The site on this OmpA-like domain-containing protein from Acetobacteraceae posed a problem of mixed chemistry. A binder had to cover a helical face bearing phenylalanine, leucine and alanine while also accommodating the charged side chains around it and the neighboring loops, with their aspartates and exposed backbone.

Target sequence: MLRRSALAAPLSLLALAACRSPGGEARARQQRPLPVVFFTDDSAAMGPEARAVIAEAAESARARPGVPVAVRGFTAPEGNPSPGFSRALSEARARNVADALAAGGVQRDRIRIQPRGNVPFEMMPVESRRVEIHVGG

Starting design, an 85-residue minibinder: MSLDEIIELMKEMNKKNKKSFLDIFKVYQRQDPSLKGLSVEEKYVRIFIDANGIPELSEEEIDELVERGKEEVFTDELIEELEKD

Modelled complex:
């Protein structure tokens, strides 16, 4: 009785439609780890490792023409003389990264500078000295 | 904020945050054409007050900070670092 209701023909058609998800390979590419550039304390300077991360991010951005690229700068909440200074440092970090992205072939009108200053205390301060590169906003 | 307090903040920043400020200074020079042609001392003062969110100062107050900075803040070493490419 119940075993005859297990006719798989209708479910097979629905399963095939579900298996054709458009996000297969594109999703794997879009799910790459967020590119992040780290900085030492009291600095917006970039070394070779930072430039390598930026070069990969630029390649990703070129693969998706016309998509905005948000460059978000952050500071650790300790050691800076004012919130204004923290914002200015986060902007300097973001602009240095944006310049390197532009040198890597990303059109400047796609790049948005997002200085965020001090990040709230959710993580260790060492992790807050960063720039995040968001392809797609 | 008094001019004395601003001078003391400059001294503290130069002890603790000099590298960050040098990086900020370079970015301001690239992004702000109004700084073109100013002395390095005046650039320091204008960038410092803007970056730290210090309320708008008169041109006379800025000139006074520049002159006091020459006596109290701007060592030959600091000026040399600010003038590096």
């Amino acid at each position: 009785m119940l075993r005859r209701s297990a006719l798989a023909a209708p479910l097979s058609l629905l399963a095939l439609a579900a298996c054709r998800s458009p996000g297969g390979e594109a999703r794997a590419r879009q799910q790459r780890p967020l590119p992040v550039v780290f900085f030492t304390d009291d600095s917006a300077a970039m070394g070779p490792e930072a430039r390598a991360v930026i070069a990969e991010a630029a390649e990703s951005a070129r693969a998706r023409p016309g998509v905005p690229v948000a460059v978000r700068g952050f500071t650790a909440p300790e050691g800076n003389p004012s919130p204004g200074f923290s914002r200015a440092l986060s902007e300097a970090r973001a602009r240095n990264v944006a310049d390197a992205l532009a040198a890597g072939g990303v059109q400047r009108d796609r790049i948005r500078i997002q200085p965020r200053g001090n990040v709230p205390f959710e993580m260790m301060p060492v992790e807050s000295r960063r720039v995040e590169i968001h392809v797609g906003g | 904020m008094s001019l004395d307090e601003i001078i003391e903040l400059m001294k503290e920043m130069n002890k603790k945050n000099k590298k960050s400020f040098l990086d900020i200074f370079k970015v301001y020079q690239r992004q702000d054409p109004s700084l073109k042609g100013l002395s390095v001392e005046e650039k320091y003062v204008r960038i410092f007050i803007d970056a730290n969110g210090i309320p708008e100062l008169s041109e006379e107050e800025i000139d006074e900070l520049v002159e006091r900075g020459k006596e109290e803040v701007f060592t030959d070493e600091l000026i040399e670092e600010l003038e590096k490419d």

All structures and binding effects described here came from computation, with no measurement behind them.

In the starting model, binder helix 1 lay across the site. Its M13, N17, S20, F21 and I24 gathered around target F85, which A51 and N52 of binder helix 2 also contacted. Binder K19, S20 and D23 met the target loop from D42 to A44, while V27, R30 and Q31 reached the target helix between A92 and D99. Each mutant was made from the best design so far, the incumbent, and compared with it. All mutations were in the binder.

N17->Y scored far below the starting design. The asparagine had hydrogen-bonded to the backbone of target G79 and rested against target F85, whereas the tyrosine mutant could not be placed with confidence. A long phenol side chain may have been too much for the space beside that loop.

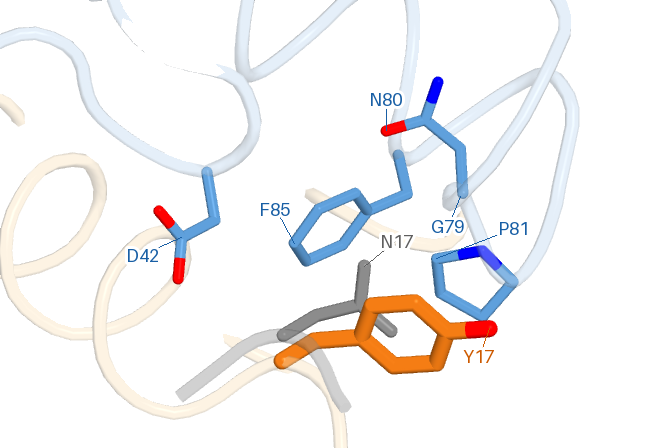
N17->Y near target D42, G79, P81 and F85, with the old side chain in gray, the new one in orange and target residues in blue. Throughout, dashed lines are the polar contacts of just the one model drawn; some don't hold up in repeat predictions, and the text doesn't count them.

S20->Y was predicted to be severely damaging. Serine had sat among target D42, F85 and L89, hydrogen-bonding to D42 and the S43 backbone. With tyrosine, no reliable complex emerged, probably because such an enclosed position had no room for a ring.

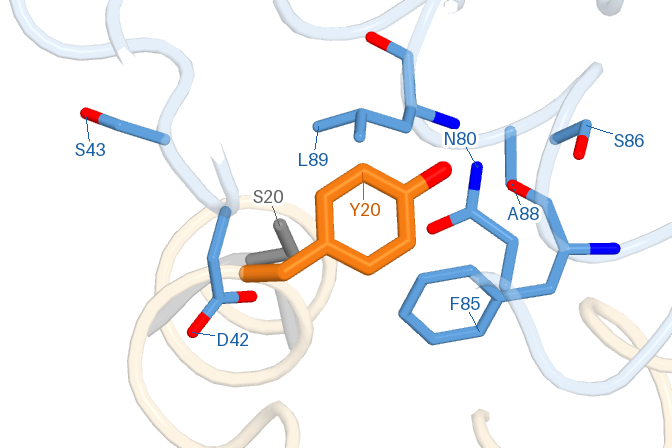
S20->Y laid onto the earlier design's pose, with target D42, S43, F85 and L89.

I24->M gave a much poorer predicted binder. Isoleucine had covered the nonpolar patch of target F85, A88 and L89, and methionine left the binding mode uncertain. Since both residues are hydrophobic, the result suggested that the compact, branched shape of isoleucine mattered too.

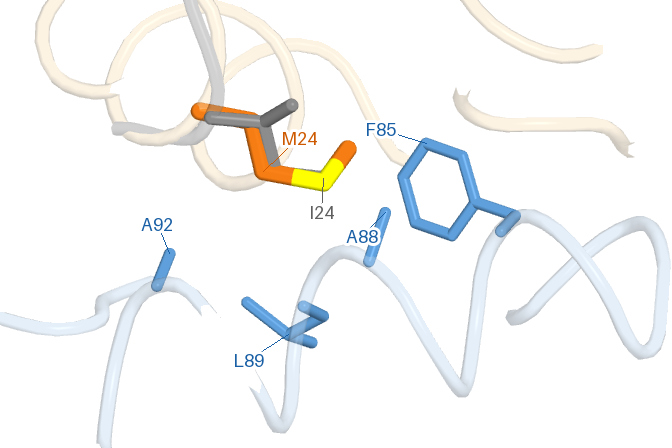
I24->M beside target F85, A88, L89 and A92.

G53->E was predicted to be advantageous and became the incumbent. Glycine, in the loop after binder helix 2, had made no lasting contact with the target. Glutamate lay against target G84 and formed a salt bridge with target R87. The gain plausibly came from placing a carboxylate within reach of that arginine without giving up an existing contact.

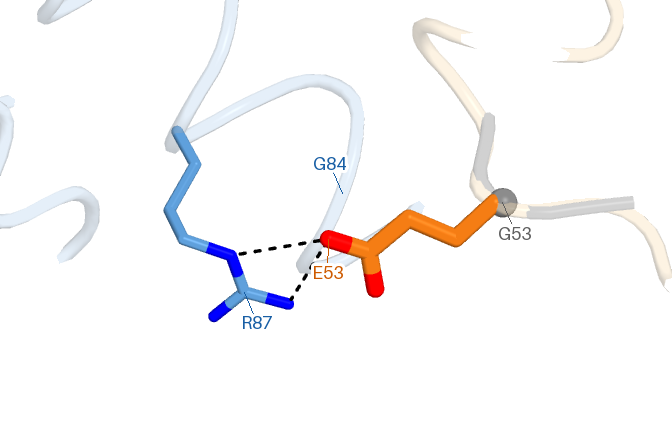
G53->E with target G84 and R87.

K16->Q/I24->H fell far below the incumbent. Binder K16 had only grazed target D42, while I24 had been central to the nonpolar contact, and the double mutant had no dependable docked arrangement. A polar imidazole against target F85 and L89 seemed the likelier cause, although the lysine's contribution was not separated.

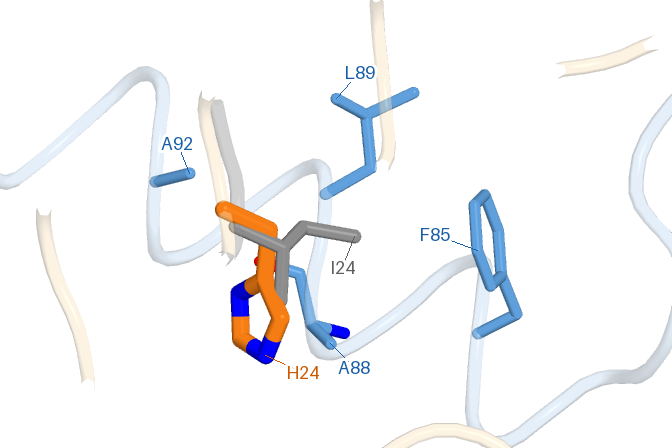
I24->H laid onto the earlier design's pose, with target F85, A88, L89 and A92.

E53->N was a far poorer predicted binder. The shorter, neutral amide could not reproduce the salt bridge to target R87, and the model no longer settled on a credible complex. That lost bridge did not explain the whole effect, because the starting glycine had docked without one.

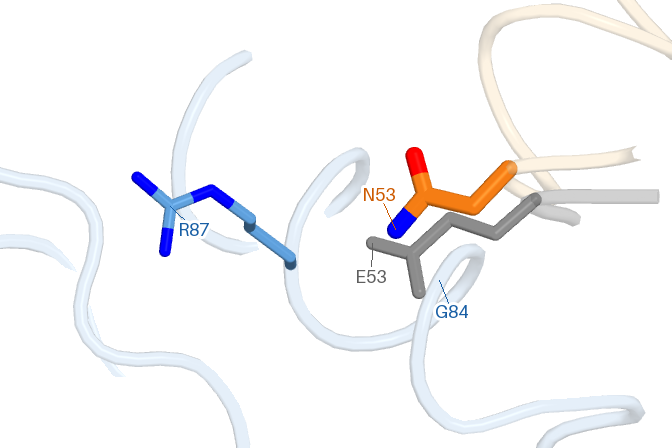
E53->N near target G84 and R87.

S20->A scored above the incumbent and replaced it, with E53 retained. Alanine kept the main-chain hydrogen bond to the backbone of target D42 and stayed nestled among target D42, F85 and L89, though serine's other hydrogen bonds to D42 and S43 disappeared. Those bonds were evidently dispensable. A methyl group may have suited the partly nonpolar pocket better, and alanine also favors a helix.

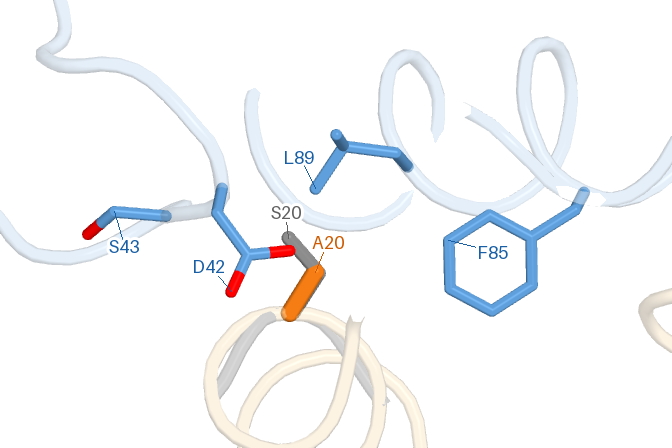
S20->A among target D42, S43, F85 and L89.

I24->D was predicted to be highly damaging. Isoleucine's contacts with target F85, A88 and L89 gave way to an unresolved binding mode. Burying a carboxylate there would strip it of water without supplying a countercharge. Together with the methionine and histidine mutants, this suggested a demand for both nonpolar character and a particular shape.

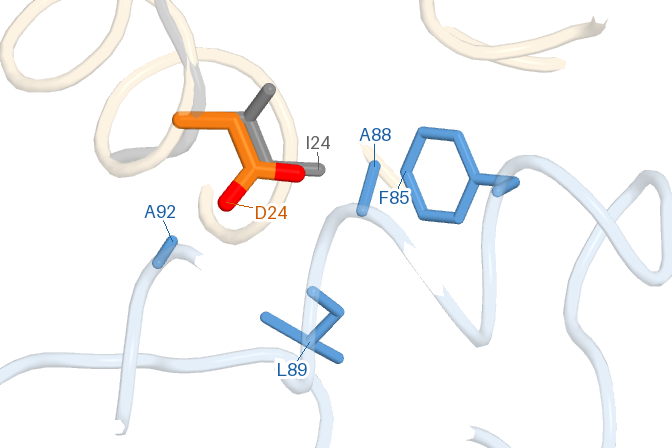
I24->D laid onto the earlier design's pose, with target F85, A88, L89 and A92.

F21->K scored far lower than the incumbent. Phenylalanine had leaned on target F85, but lysine hardly reached it, and binder N52 lost its contact with that ring too. New contacts from binder M13 to target P81 and from binder D23 to target S43 did not compensate. A flexible, charged chain was presumably a poor substitute for an aromatic wall around F85.

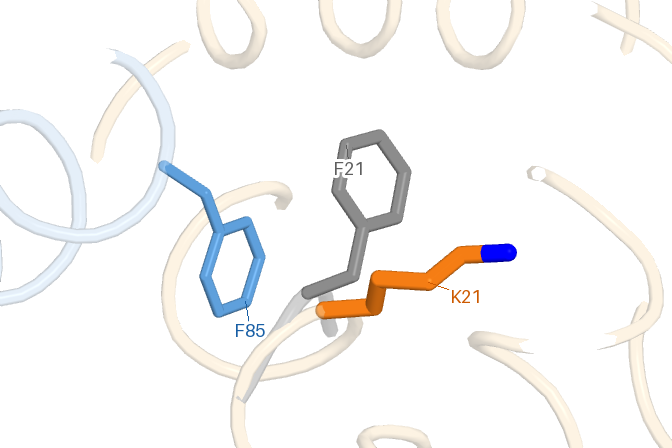
F21->K beside target F85.

For E53->R, the prediction was heavy damage. In place of glutamate's contacts with target G84 and R87, arginine formed a salt bridge with target D42, hydrogen-bonded to the backbone of target E78 and G79, and touched target P81. The reversed charge would be unwelcome beside R87, which may explain the change of partners. A longer list of contacts did not make a better design.

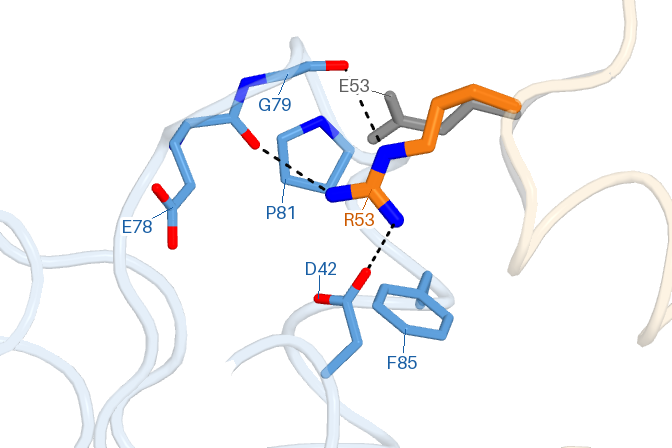
E53->R with the old binder laid onto the new pose, showing target D42, E78, G79, P81 and F85.

M13->I/Q29->E was a better predicted binder, and both mutations passed into the incumbent alongside A20 and E53. Methionine had touched only target F85, whereas isoleucine spanned target P81 and F85, extending the nonpolar contact. Binder position 29 made no persistent contact as either residue. The contacts therefore pointed to I13, but neither mutation was tested alone.

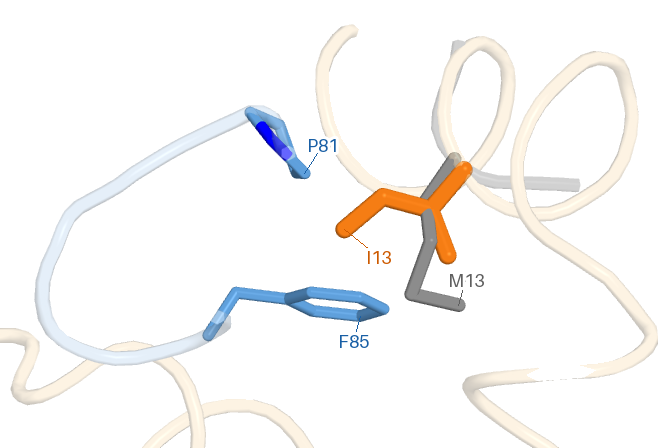
M13->I with target P81 and F85.

N17->H/E56->N also scored above the incumbent, and both mutations were carried forward. Histidine traded asparagine's hydrogen bond to the target G79 backbone for one to target D42, kept the contact with target F85 and added target P81. A compact ring able to donate a hydrogen bond may have fitted where the longer tyrosine had not, though tyrosine was tried in an earlier background. Binder loop position 56 had no stable target contact before or after, and its share of the gain remained unknown.

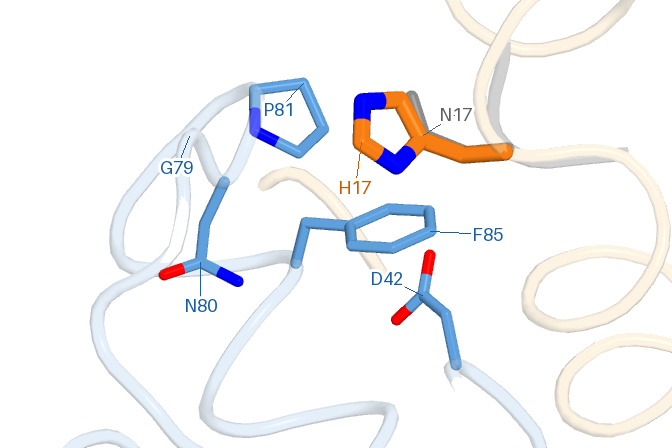
N17->H with target D42, G79, P81 and F85.

A20->R ranked far beneath the incumbent in predicted binding. Alanine had fitted closely against target D42, F85 and L89, and the arginine mutant yielded no trustworthy placement, despite the nearby aspartates that might have welcomed its charge. As with tyrosine, bulk was the likely obstacle.

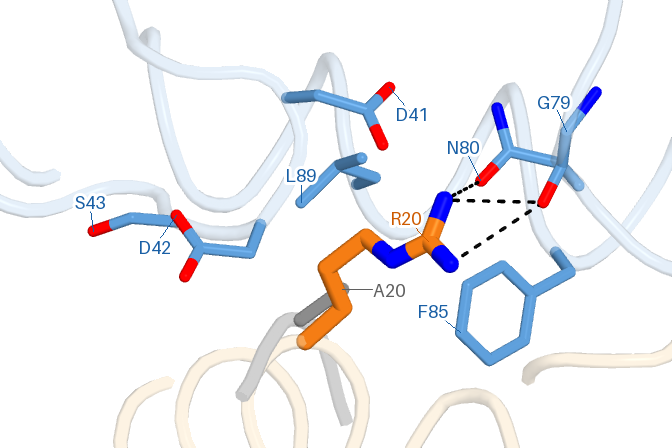
A20->R near target D41, D42, S43, F85 and L89.

D23->N/A51->L was predicted to be strongly damaging. Binder D23 had touched target A44 and hydrogen-bonded to its backbone, while binder A51 had shared a backbone hydrogen bond with target F85. The mutant's position on the target was uncertain. Asparagine may have been a weaker acceptor, or leucine may have crowded a close main-chain approach, and the pair did not distinguish these explanations.

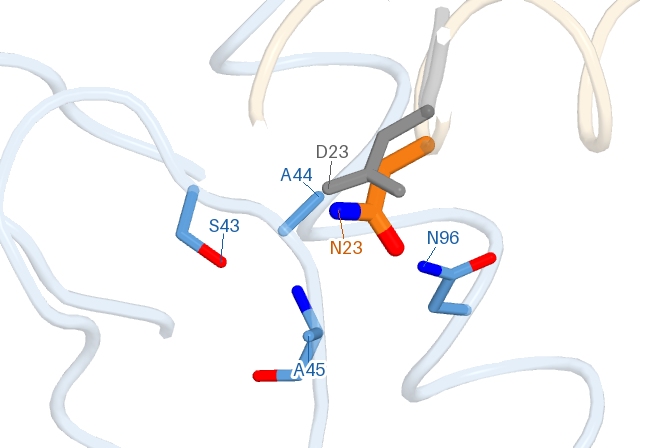
D23->N near target S43, A44, A45 and N96.

V27->Q/E53->D produced a much poorer predicted binder, with a shifted pose. Valine had rested on target A92 and R95, but glutamine instead hydrogen-bonded to the backbone of target F38. Aspartate paired with target R129 rather than R87 and sat close to the like charge of target E78. The incumbent's contacts from binder K19 to target D41 and S43, and from binder Y28 to target A88, were lost as well. Either the polar residue at 27 or the shorter acid at 53 could have unsettled the original arrangement.

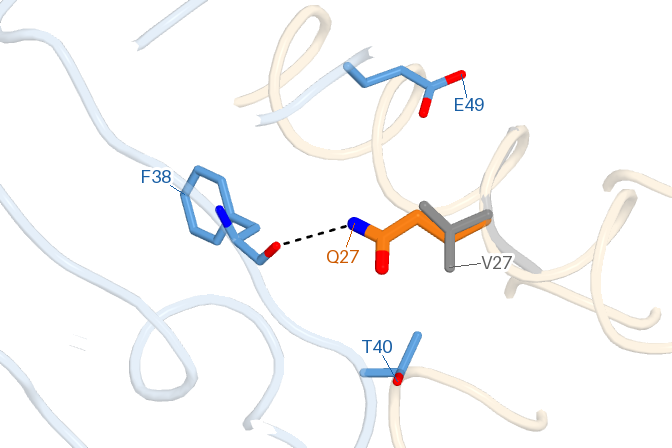
V27->Q with the old binder laid onto the new pose, showing target F38, T40 and E49.

Q31->Y was predicted to be tolerated, scoring about level with the incumbent, which stayed in place. Glutamine had hydrogen-bonded to target R95 and lain along it. Tyrosine lay against target R95 and D99 and hydrogen-bonded to D99 and target R108. Binder H17 gained a bond to the target G79 backbone, but binder Y28 lost its contacts with target A88 and E91, so gains and losses may have cancelled.

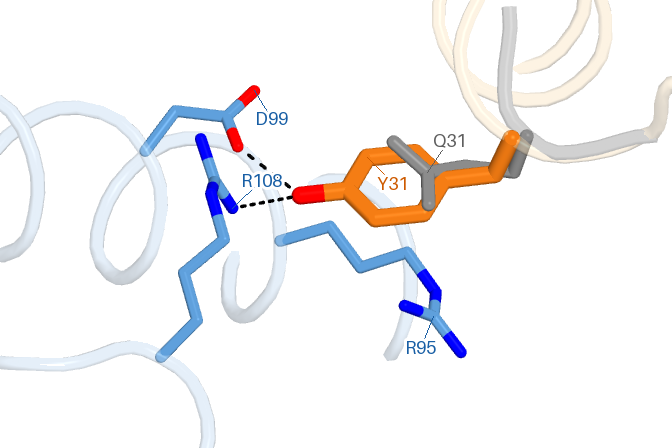
Q31->Y with target R95, D99 and R108.

The best design overall carried M13->I/N17->H/S20->A/Q29->E/G53->E/E56->N. It was a far better predicted binder than the starting design, and its interface was modelled with confidence.

Final sequence: MSLDEIIELMKEINKKHKKAFLDIFKVYERQDPSLKGLSVEEKYVRIFIDANEIPNLSEEEIDELVERGKEEVFTDELIEELEKD

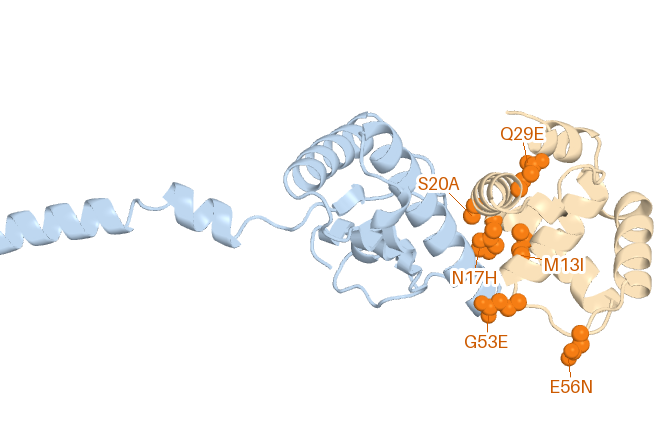
The whole final complex, with the target in pale blue, the binder in pale orange and the side chains that differ from the start as orange spheres.

Taken together, the predictions favored a close, largely nonpolar enclosure of target F85. On the binder, that meant a branched hydrophobe at 24, an aromatic ring at 21 and a very small residue at 20, where alanine was preferred to serine. Isoleucine at 13 and histidine at 17 extended the enclosure to target P81, with histidine also bonding to target D42, although each arrived with a second mutation.

Around this core, the predictions favored glutamate at binder 53, with the charge and reach to meet target R87. The best design also kept binder K19 paired with target D41, D23 against the target A44 backbone, V27 on target A92 and R95, Y28 on target A88 and E91, R30 paired with target D99, and A51 and N52 beside target F85, though none of these was varied alone. Binder position 31 accepted either glutamine or tyrosine. The changes to avoid, by these predictions, were bulk at 20, tyrosine at 17, lysine at 21, flexible or polar replacements at 24, and asparagine or a positive charge at 53.